The surface this nanobody covers is mostly β-strand, with exposed tyrosines and aspartates, bordered by loops and a helix. It belongs to an Immunity protein 40 domain-containing protein from Bacteroidales.

Target sequence: MKKYYSLMELGIDAYAFPKQQALIIISKLKEKYVPILGGDVYCLNNRLITDSYDSWYCNLEAGETQQHFVERSCLVAKKYIENYPENDIVKKLFSIVTETDIFKYIE

Starting nanobody: EVQLVESGGGVVQPGGSLRLSCAASGFTLSDYPMYWYRQAAGIERELIAAIMPHGRLRYVDSVKGRFTISRDNSENTMYLQMNSLRAEDTGLYYCARGSGDISIVSLRSGQIDSWGQGTLVTVSS

Co-folded model of the target and the binder:
Amino acid sequence: MKKYYSLMELGIDAYAFPKQQALIIISKLKEKYVPILGGDVYCLNNRLITDSYDSWYCNLEAGETQQHFVERSCLVAKKYIENYPENDIVKKLFSIVTETDIFKYIE
Amino acid sequence: EVQLVESGGGVVQPGGSLRLSCAASGFTLSDYPMYWYRQAAGIERELIAAIMPHGRLRYVDSVKGRFTISRDNSENTMYLQMNSLRAEDTGLYYCARGSGDISIVSLRSGQIDSWGQGTLVTVSS
Repeated sequence: MKKYYSLMELGIDAYAFPKQQALIIISKLKEKYVPILGGDVYCLNNRLITDSYDSWYCNLEAGETQQHFVERSCLVAKKYIENYPENDIVKKLFSIVTETDIFKYIE
Repeated sequence: EVQLVESGGGVVQPGGSLRLSCAASGFTLSDYPMYWYRQAAGIERELIAAIMPHGRLRYVDSVKGRFTISRDNSENTMYLQMNSLRAEDTGLYYCARGSGDISIVSLRSGQIDSWGQGTLVTVSS
């Protein structure tokens, strides 16, 4: 498995990541105090990427501090991805939506 | 009170364009998954496009490349730009709001908690 996949074949200027790489990225975003606004799920089958049509989102709540939003949004993303069902035949890829460029956290 | 009001429907020839609007009140539109559905006579409502709170756009294959969903958060309004219209695009077009109590969304099985009244689009020669 590659560490990341381009979504350009779906017309999306973004990347998606296998579960383990996505979890690493979330940990790095939390360390840098970058909130996660949400994400999308894709399927990888024989090098073909298709849309699963599953997503999650996390909005800033009224009265919530930025620090609490970072912690909560990263936890929501982590739990969603950890609990997302997958199998050995159809692998899942996760895109992560932030306001900042996350490419530097791919390493 | 949550309200969704569609407008912009009308009669257009094949190959023409229309822009639908969905004015939302009683909630912040960008906080919710928002959808366009359409219903042809004798058929169930079908999802055609979605925009997530985080901004990701989704389209069913039959409209991909021809329709564009967008929103203007300062006006609390969602739009559907429909280009290259075909006779099979004729129907009643609804905007819909996804449930606000769910942070997890499936386009194929998403829950809708509010519907507009619909705006009629007729594509005929």

All structures and binding changes here come from computation, not measurement. Numbering is sequential along each chain, with no antibody scheme. Each candidate makes swaps in the binder's CDR loops and is compared with the reference, the best design so far.

## Candidate 1: P53I/I102T

Problem: Binder Pro53 (CDR2) rests against target Tyr57, which also hydrogen-bonds to the backbone of binder Ile102 (CDR3). Does P53I/I102T favour or disfavour complex formation?

Solution: Formation is predicted to be strongly disfavoured. No reliable pose emerges, so contacts cannot explain why.

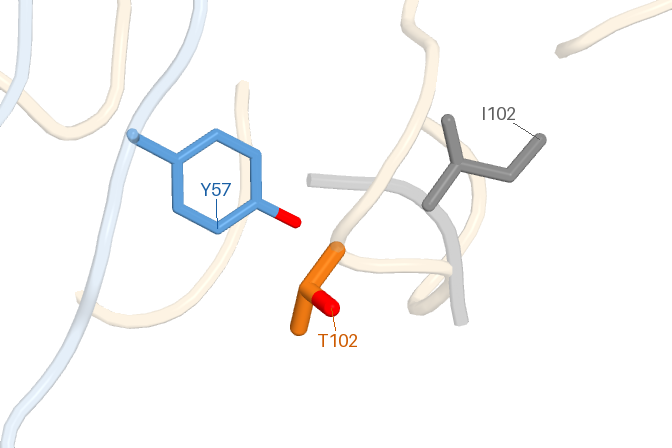
I102T near target Tyr57, overlaid on the reference pose, with the old side chain gray, the new orange and the target blue. Dashes in these pictures mark polar contacts in a single prediction; the discussion ignores those that don't recur across predictions.

## Candidate 2: P53L/I104R

Problem: Binder Pro53 and Ile104 touch target Tyr57 and Tyr80, respectively. How does P53L/I104R affect recognition?

Solution: Predicted recognition suffers badly. Leucine still meets Tyr57, but arginine finds no steady partner. Losing proline's rigidity or isoleucine's hydrophobic contact could be responsible.

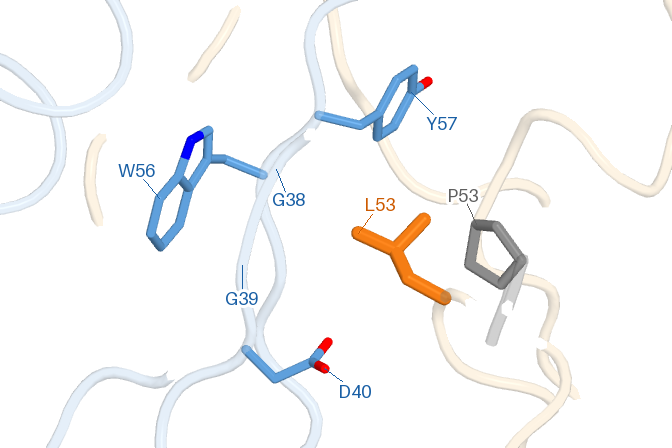
P53L near target Gly38, Trp56 and Tyr57, with the reference overlaid on the new pose.

## Candidate 3: H54W

Problem: Binder His54 lies against target Leu37, Gly38, Tyr57 and Val97. Is H54W harmful or helpful?

Solution: Helpful in the model, and this becomes the reference. Tryptophan covers target Gly38, Gly39 and Val97 and hydrogen-bonds to Asp40, which may outweigh the contacts lost by binder Ile104 and Val105.

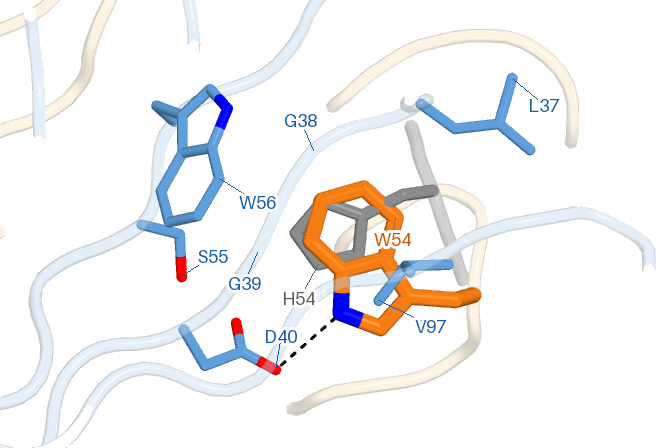
H54W among target Gly38, Gly39, Asp40 and Val97.

## Candidate 4: R58H/D101S

Problem: Binder Arg58 forms salt bridges with target Asp40 and Asp51, while binder Asp101 has no steady contact. Does R58H/D101S weaken binding?

Solution: Yes, predicted binding weakens. Histidine still reaches target Tyr53 and Ser55, and serine grazes Tyr57. Shorter and mostly neutral, histidine loses both salt bridges, the likely cost.

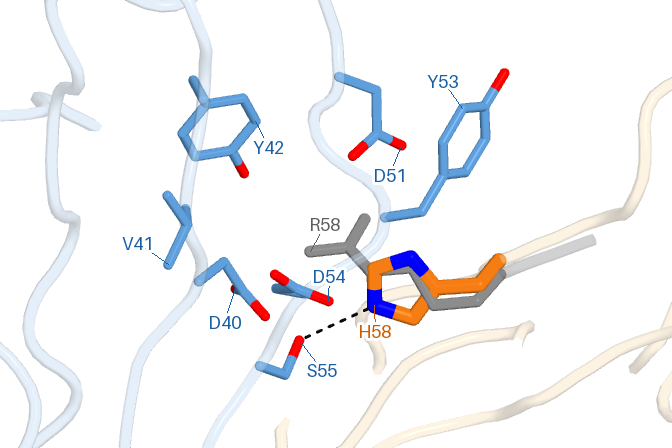
R58H beside target Asp40, Asp51, Tyr53 and Ser55.

## Candidate 5: G100Y/I104H

Problem: In CDR3, Gly100 skims target Tyr57, and binder Ile104 currently lacks a partner. Is G100Y/I104H tolerated without loss of affinity?

Solution: No, computed affinity falls. Tyrosine reaches target Glu61, and histidine brushes Ser55 and Tyr80. The loop may need glycine's flexibility or isoleucine's hydrophobicity.

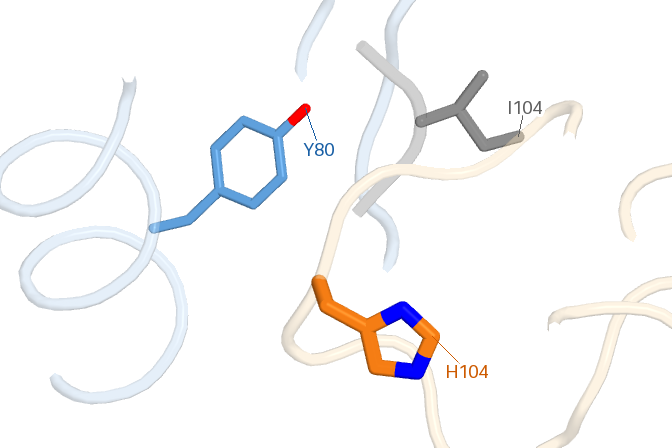
I104H near target Tyr80, with the reference overlaid on the new pose.

## Candidate 6: S99N/S103T

Problem: Binder Ser99 grazes target Tyr57, and binder Ser103 holds no steady contact. Does S99N/S103T make the binder less effective?

Solution: Yes, by prediction. Asparagine's backbone hydrogen-bonds to Tyr57, and threonine skims target Ser55 and Trp56. Contacts are mostly gained, leaving the decline unexplained.

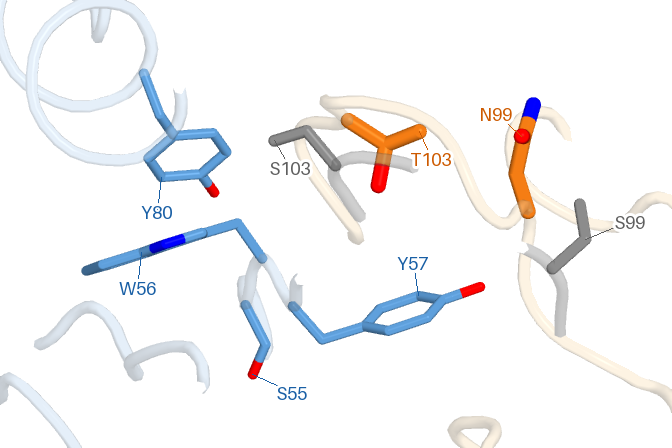
S99N/S103T near target Ser55, Trp56 and Tyr57.

## Candidate 7: W54Y/L107F

Problem: Binder Trp54 covers target Gly38 and Gly39 and bonds to Asp40, while Leu107 in CDR3 is unengaged. Does W54Y/L107F favour or disfavour complex formation?

Solution: The model favours it, making this the reference. Tyrosine hydrogen-bonds to target Gly39, Asp40 and Ser55. Phenylalanine lies against target Tyr53, their backbones bonded, and binder Ile104 and Val105 regain their contacts. Either ring could be improving the fit.

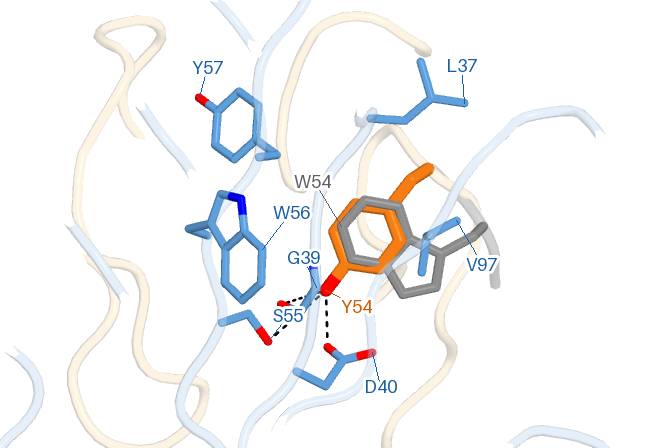
W54Y among target Gly39, Asp40, Ser55 and Tyr57.

## Candidate 8: Y54L/V105R

Problem: Binder Tyr54 bonds to target Gly39, Asp40 and Ser55, while binder Val105 meets target Ser55 and Tyr57. What does Y54L/V105R do to recognition?

Solution: Modelled recognition suffers severely. With no trustworthy pose, the lost polar ring and the added bulky charge are only suspects.

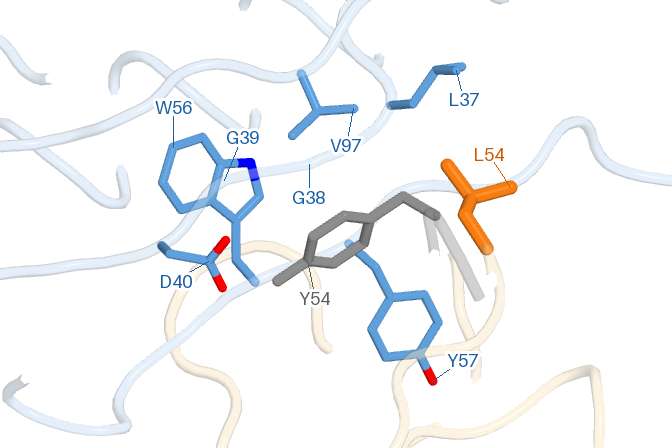
Y54L with target Gly39, Asp40 and Tyr57.

## Candidate 9: Y54H/I102T

Problem: Binder Tyr54 has its hydrogen bonds around target Asp40, and binder Ile102 leans on target Tyr57. Is Y54H/I102T harmful or helpful?

Solution: Helpful, by prediction, and both swaps enter the reference. Histidine keeps the Asp40 bond, threonine's backbone bonds to Tyr57, and binder Ser103 gains contacts there. CDR3 may sit better, though neither swap is tested alone.

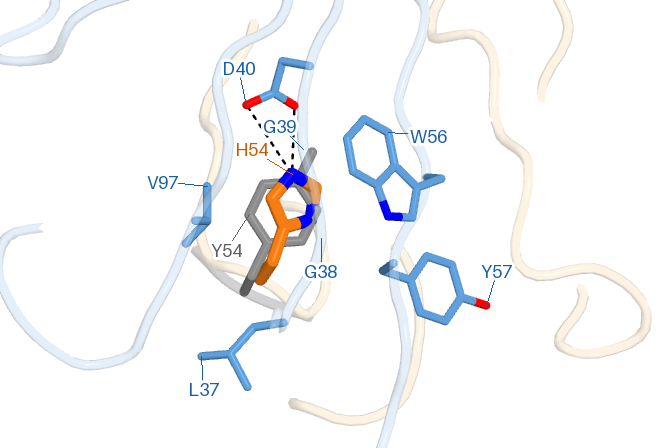
Y54H among target Leu37, Asp40, Tyr57 and Val97.

## Candidate 10: P53L

Problem: Binder Pro53 still sits against target Tyr57. Does P53L alone weaken binding?

Solution: Yes, predicted binding drops sharply, with no dependable pose. Proline's ring probably shapes CDR2, which fits the losses in both earlier candidates that replace it.

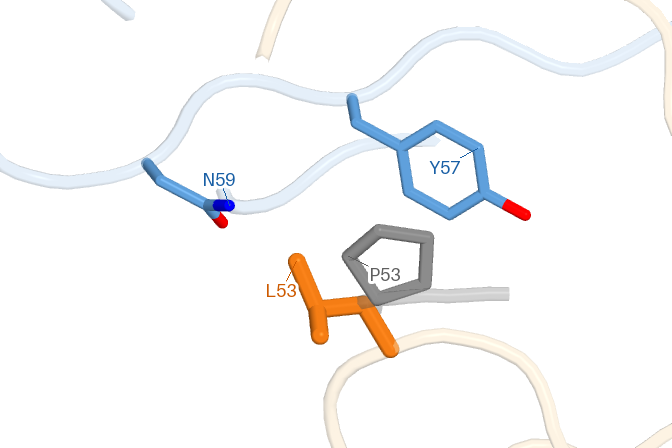
P53L near target Tyr57 and Asn59.

## Candidate 11: R58K/V105T

Problem: Binder Arg58 bridges target Asp40 and Asp51 and hydrogen-bonds to Asp54 and Ser55. Binder Val105 touches target Tyr57. Is R58K/V105T tolerated?

Solution: No, much predicted affinity is lost. Lysine keeps the salt bridges but not the hydrogen bonds, and threonine loses the Tyr57 packing. Arginine's branched tip, valine's nonpolar surface or both may matter.

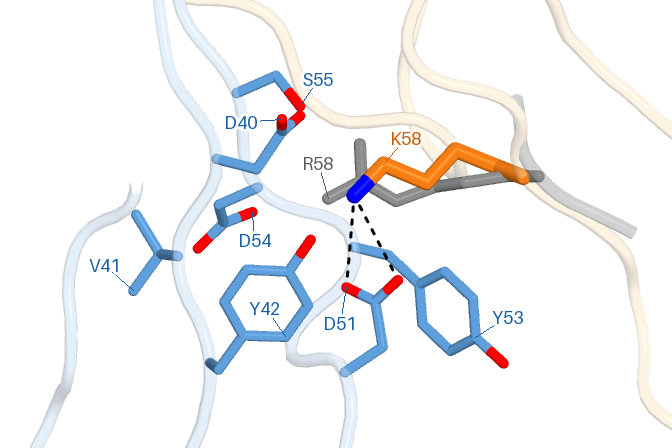
R58K beside target Asp40, Asp51, Asp54 and Ser55.

## Candidate 12: D31E/S99E

Problem: The backbone of Asp31 (CDR1) bonds to target Asn59, and binder Ser99 skims target Tyr57. Does D31E/S99E make the binder less effective?

Solution: Yes, in the model. Both contacts survive, and Glu31 adds packing against Asn59. Extra negative charge near an acidic target might hurt, but the contacts show no cause.

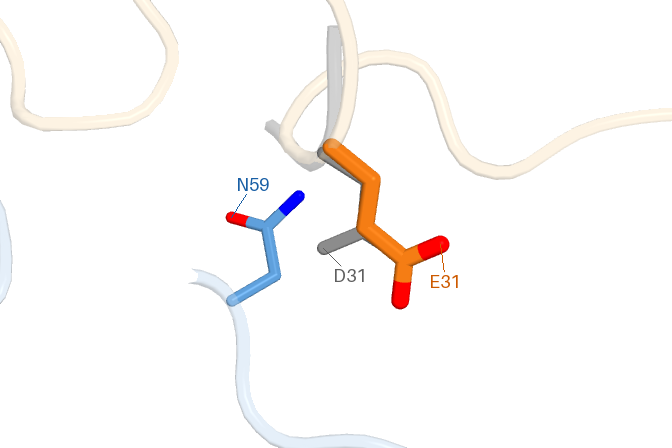
D31E beside target Asn59.

## Candidate 13: H54F/Q111E

Problem: Binder His54 hydrogen-bonds to target Asp40, while Gln111 (CDR3) has no steady partner. Does H54F/Q111E favour or disfavour complex formation?

Solution: The prediction disfavours it. Phenylalanine covers the same patch but cannot donate the hydrogen bond, a plausible cause. Glutamate stays unengaged, though its charge could contribute.

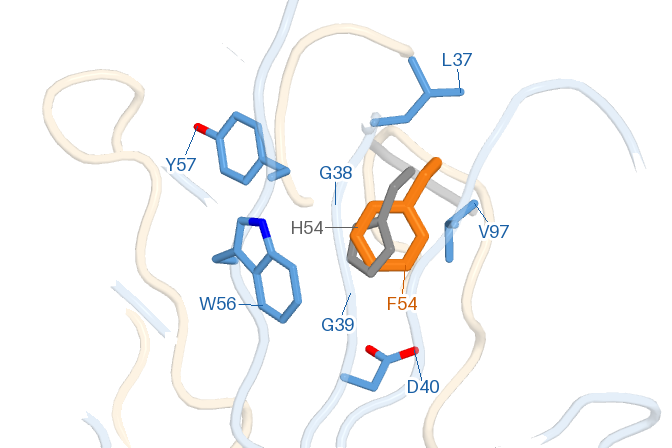
H54F among target Gly38, Asp40, Tyr57 and Val97.

## Candidate 14: G100L/I104S

Problem: Binder Gly100 grazes target Tyr57, and binder Ile104 rests on target Tyr80. How does G100L/I104S affect recognition?

Solution: Computed recognition suffers greatly. Leucine meets Tyr57 and serine still touches Tyr80, but binder Ser103 loses some Tyr57 contacts. As in candidate 5, crowding or reduced hydrophobicity may be to blame.

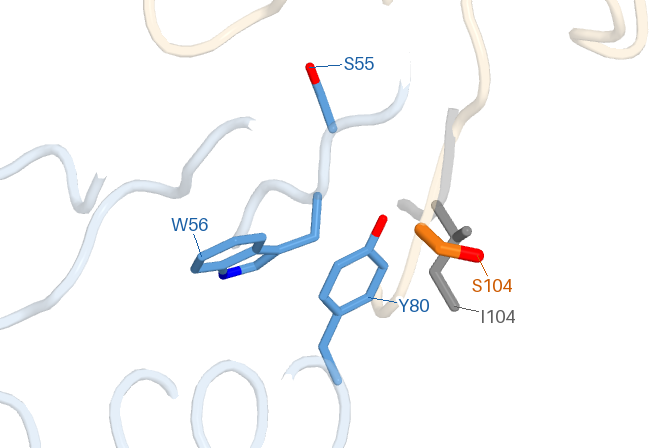
I104S near target Ser55, Trp56 and Tyr80.

## Candidate 15: Y59N/T102Y

Problem: Tyr59 (CDR2) lacks a steady contact, while binder Thr102 bonds through its backbone to target Tyr57. Is Y59N/T102Y harmful or helpful?

Solution: Very harmful, by prediction. Asparagine brushes target Tyr53. The new tyrosine presses on Tyr57 while binder Ser103 loses its hold there, suggesting that the larger ring displaces the loop.

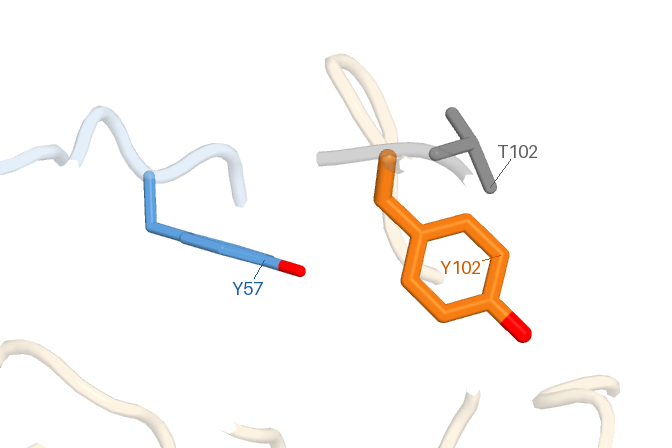
T102Y beside target Tyr57.

## Candidate 16: R56Y/S106R

Problem: Binder Arg56 forms a salt bridge with target Asp40, and binder Ser106 hydrogen-bonds to target Asp54. Does R56Y/S106R weaken binding?

Solution: Yes, modelled binding is far weaker. Tyrosine bonds to target Tyr42 and Asp51, and the new arginine pairs with Asp54. These apparently cannot replace the Asp40 salt bridge or serine's compact fit.

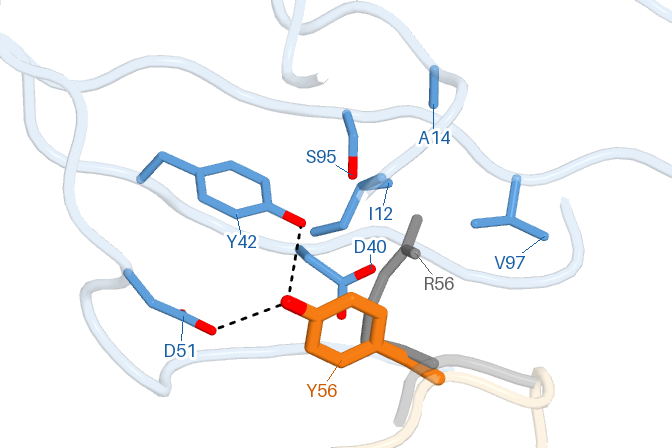
R56Y among target Ile12, Asp40, Tyr42 and Asp51.

## Candidate 17: Y59N/S103R

Problem: Binder Tyr59 is unengaged, while binder Ser103 uses both backbone and side chain to bond to target Tyr57. Is Y59N/S103R tolerated?

Solution: No, predicted affinity falls steeply. Arginine trades those bonds for a salt bridge with target Glu61, probably a poor exchange. Y59N, shared with candidate 15, could also contribute.

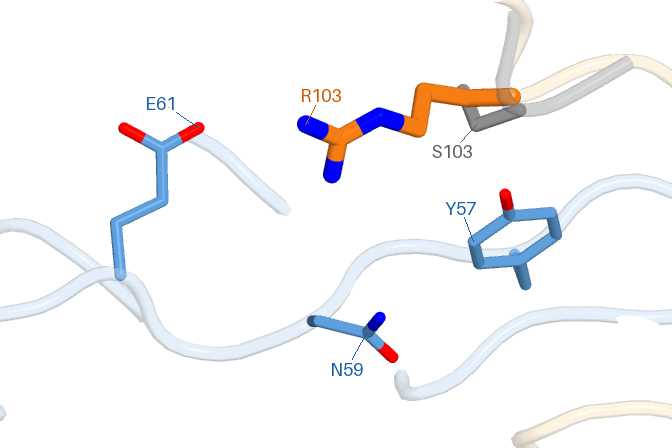
S103R near target Tyr57, Asn59 and Glu61.

## What this target wants

The best design is candidate 9: EVQLVESGGGVVQPGGSLRLSCAASGFTLSDYPMYWYRQAAGIERELIAAIMPHGRLRYVDSVKGRFTISRDNSENTMYLQMNSLRAEDTGLYYCARGSGDTSIVSFRSGQIDSWGQGTLVTVSS

With position 54 back at histidine, it differs from the start only by I102T/L107F, yet is predicted to bind far better.

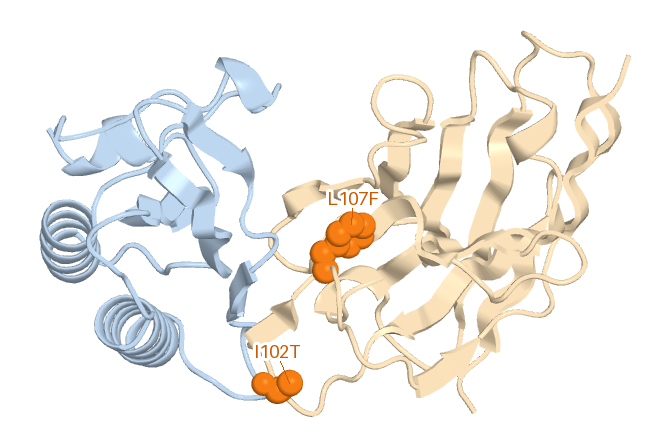
The final complex, with the target pale blue, the binder pale orange and the I102T/L107F side chains as orange spheres.

In CDR2, the predictions favour proline at 53 and, at 54, a flat ring able to hydrogen-bond to target Asp40. They also favour arginines at 56 and 58, facing the target's acidic Asp40 and Asp51 patch.

In CDR3, they favour small polar Thr102 and Ser103 along target Tyr57, and binder Ser106 beside target Asp54. Hydrophobic Val105, Ile104 and Phe107 meet target Tyr57, Tyr80 and Tyr53, respectively.

Most swaps come in pairs, so individual preferences remain tentative. The predictions argue against replacing binder Pro53, enlarging Gly100, adding negative charge, or giving up CDR3's backbone hydrogen bonds for bulkier side chains.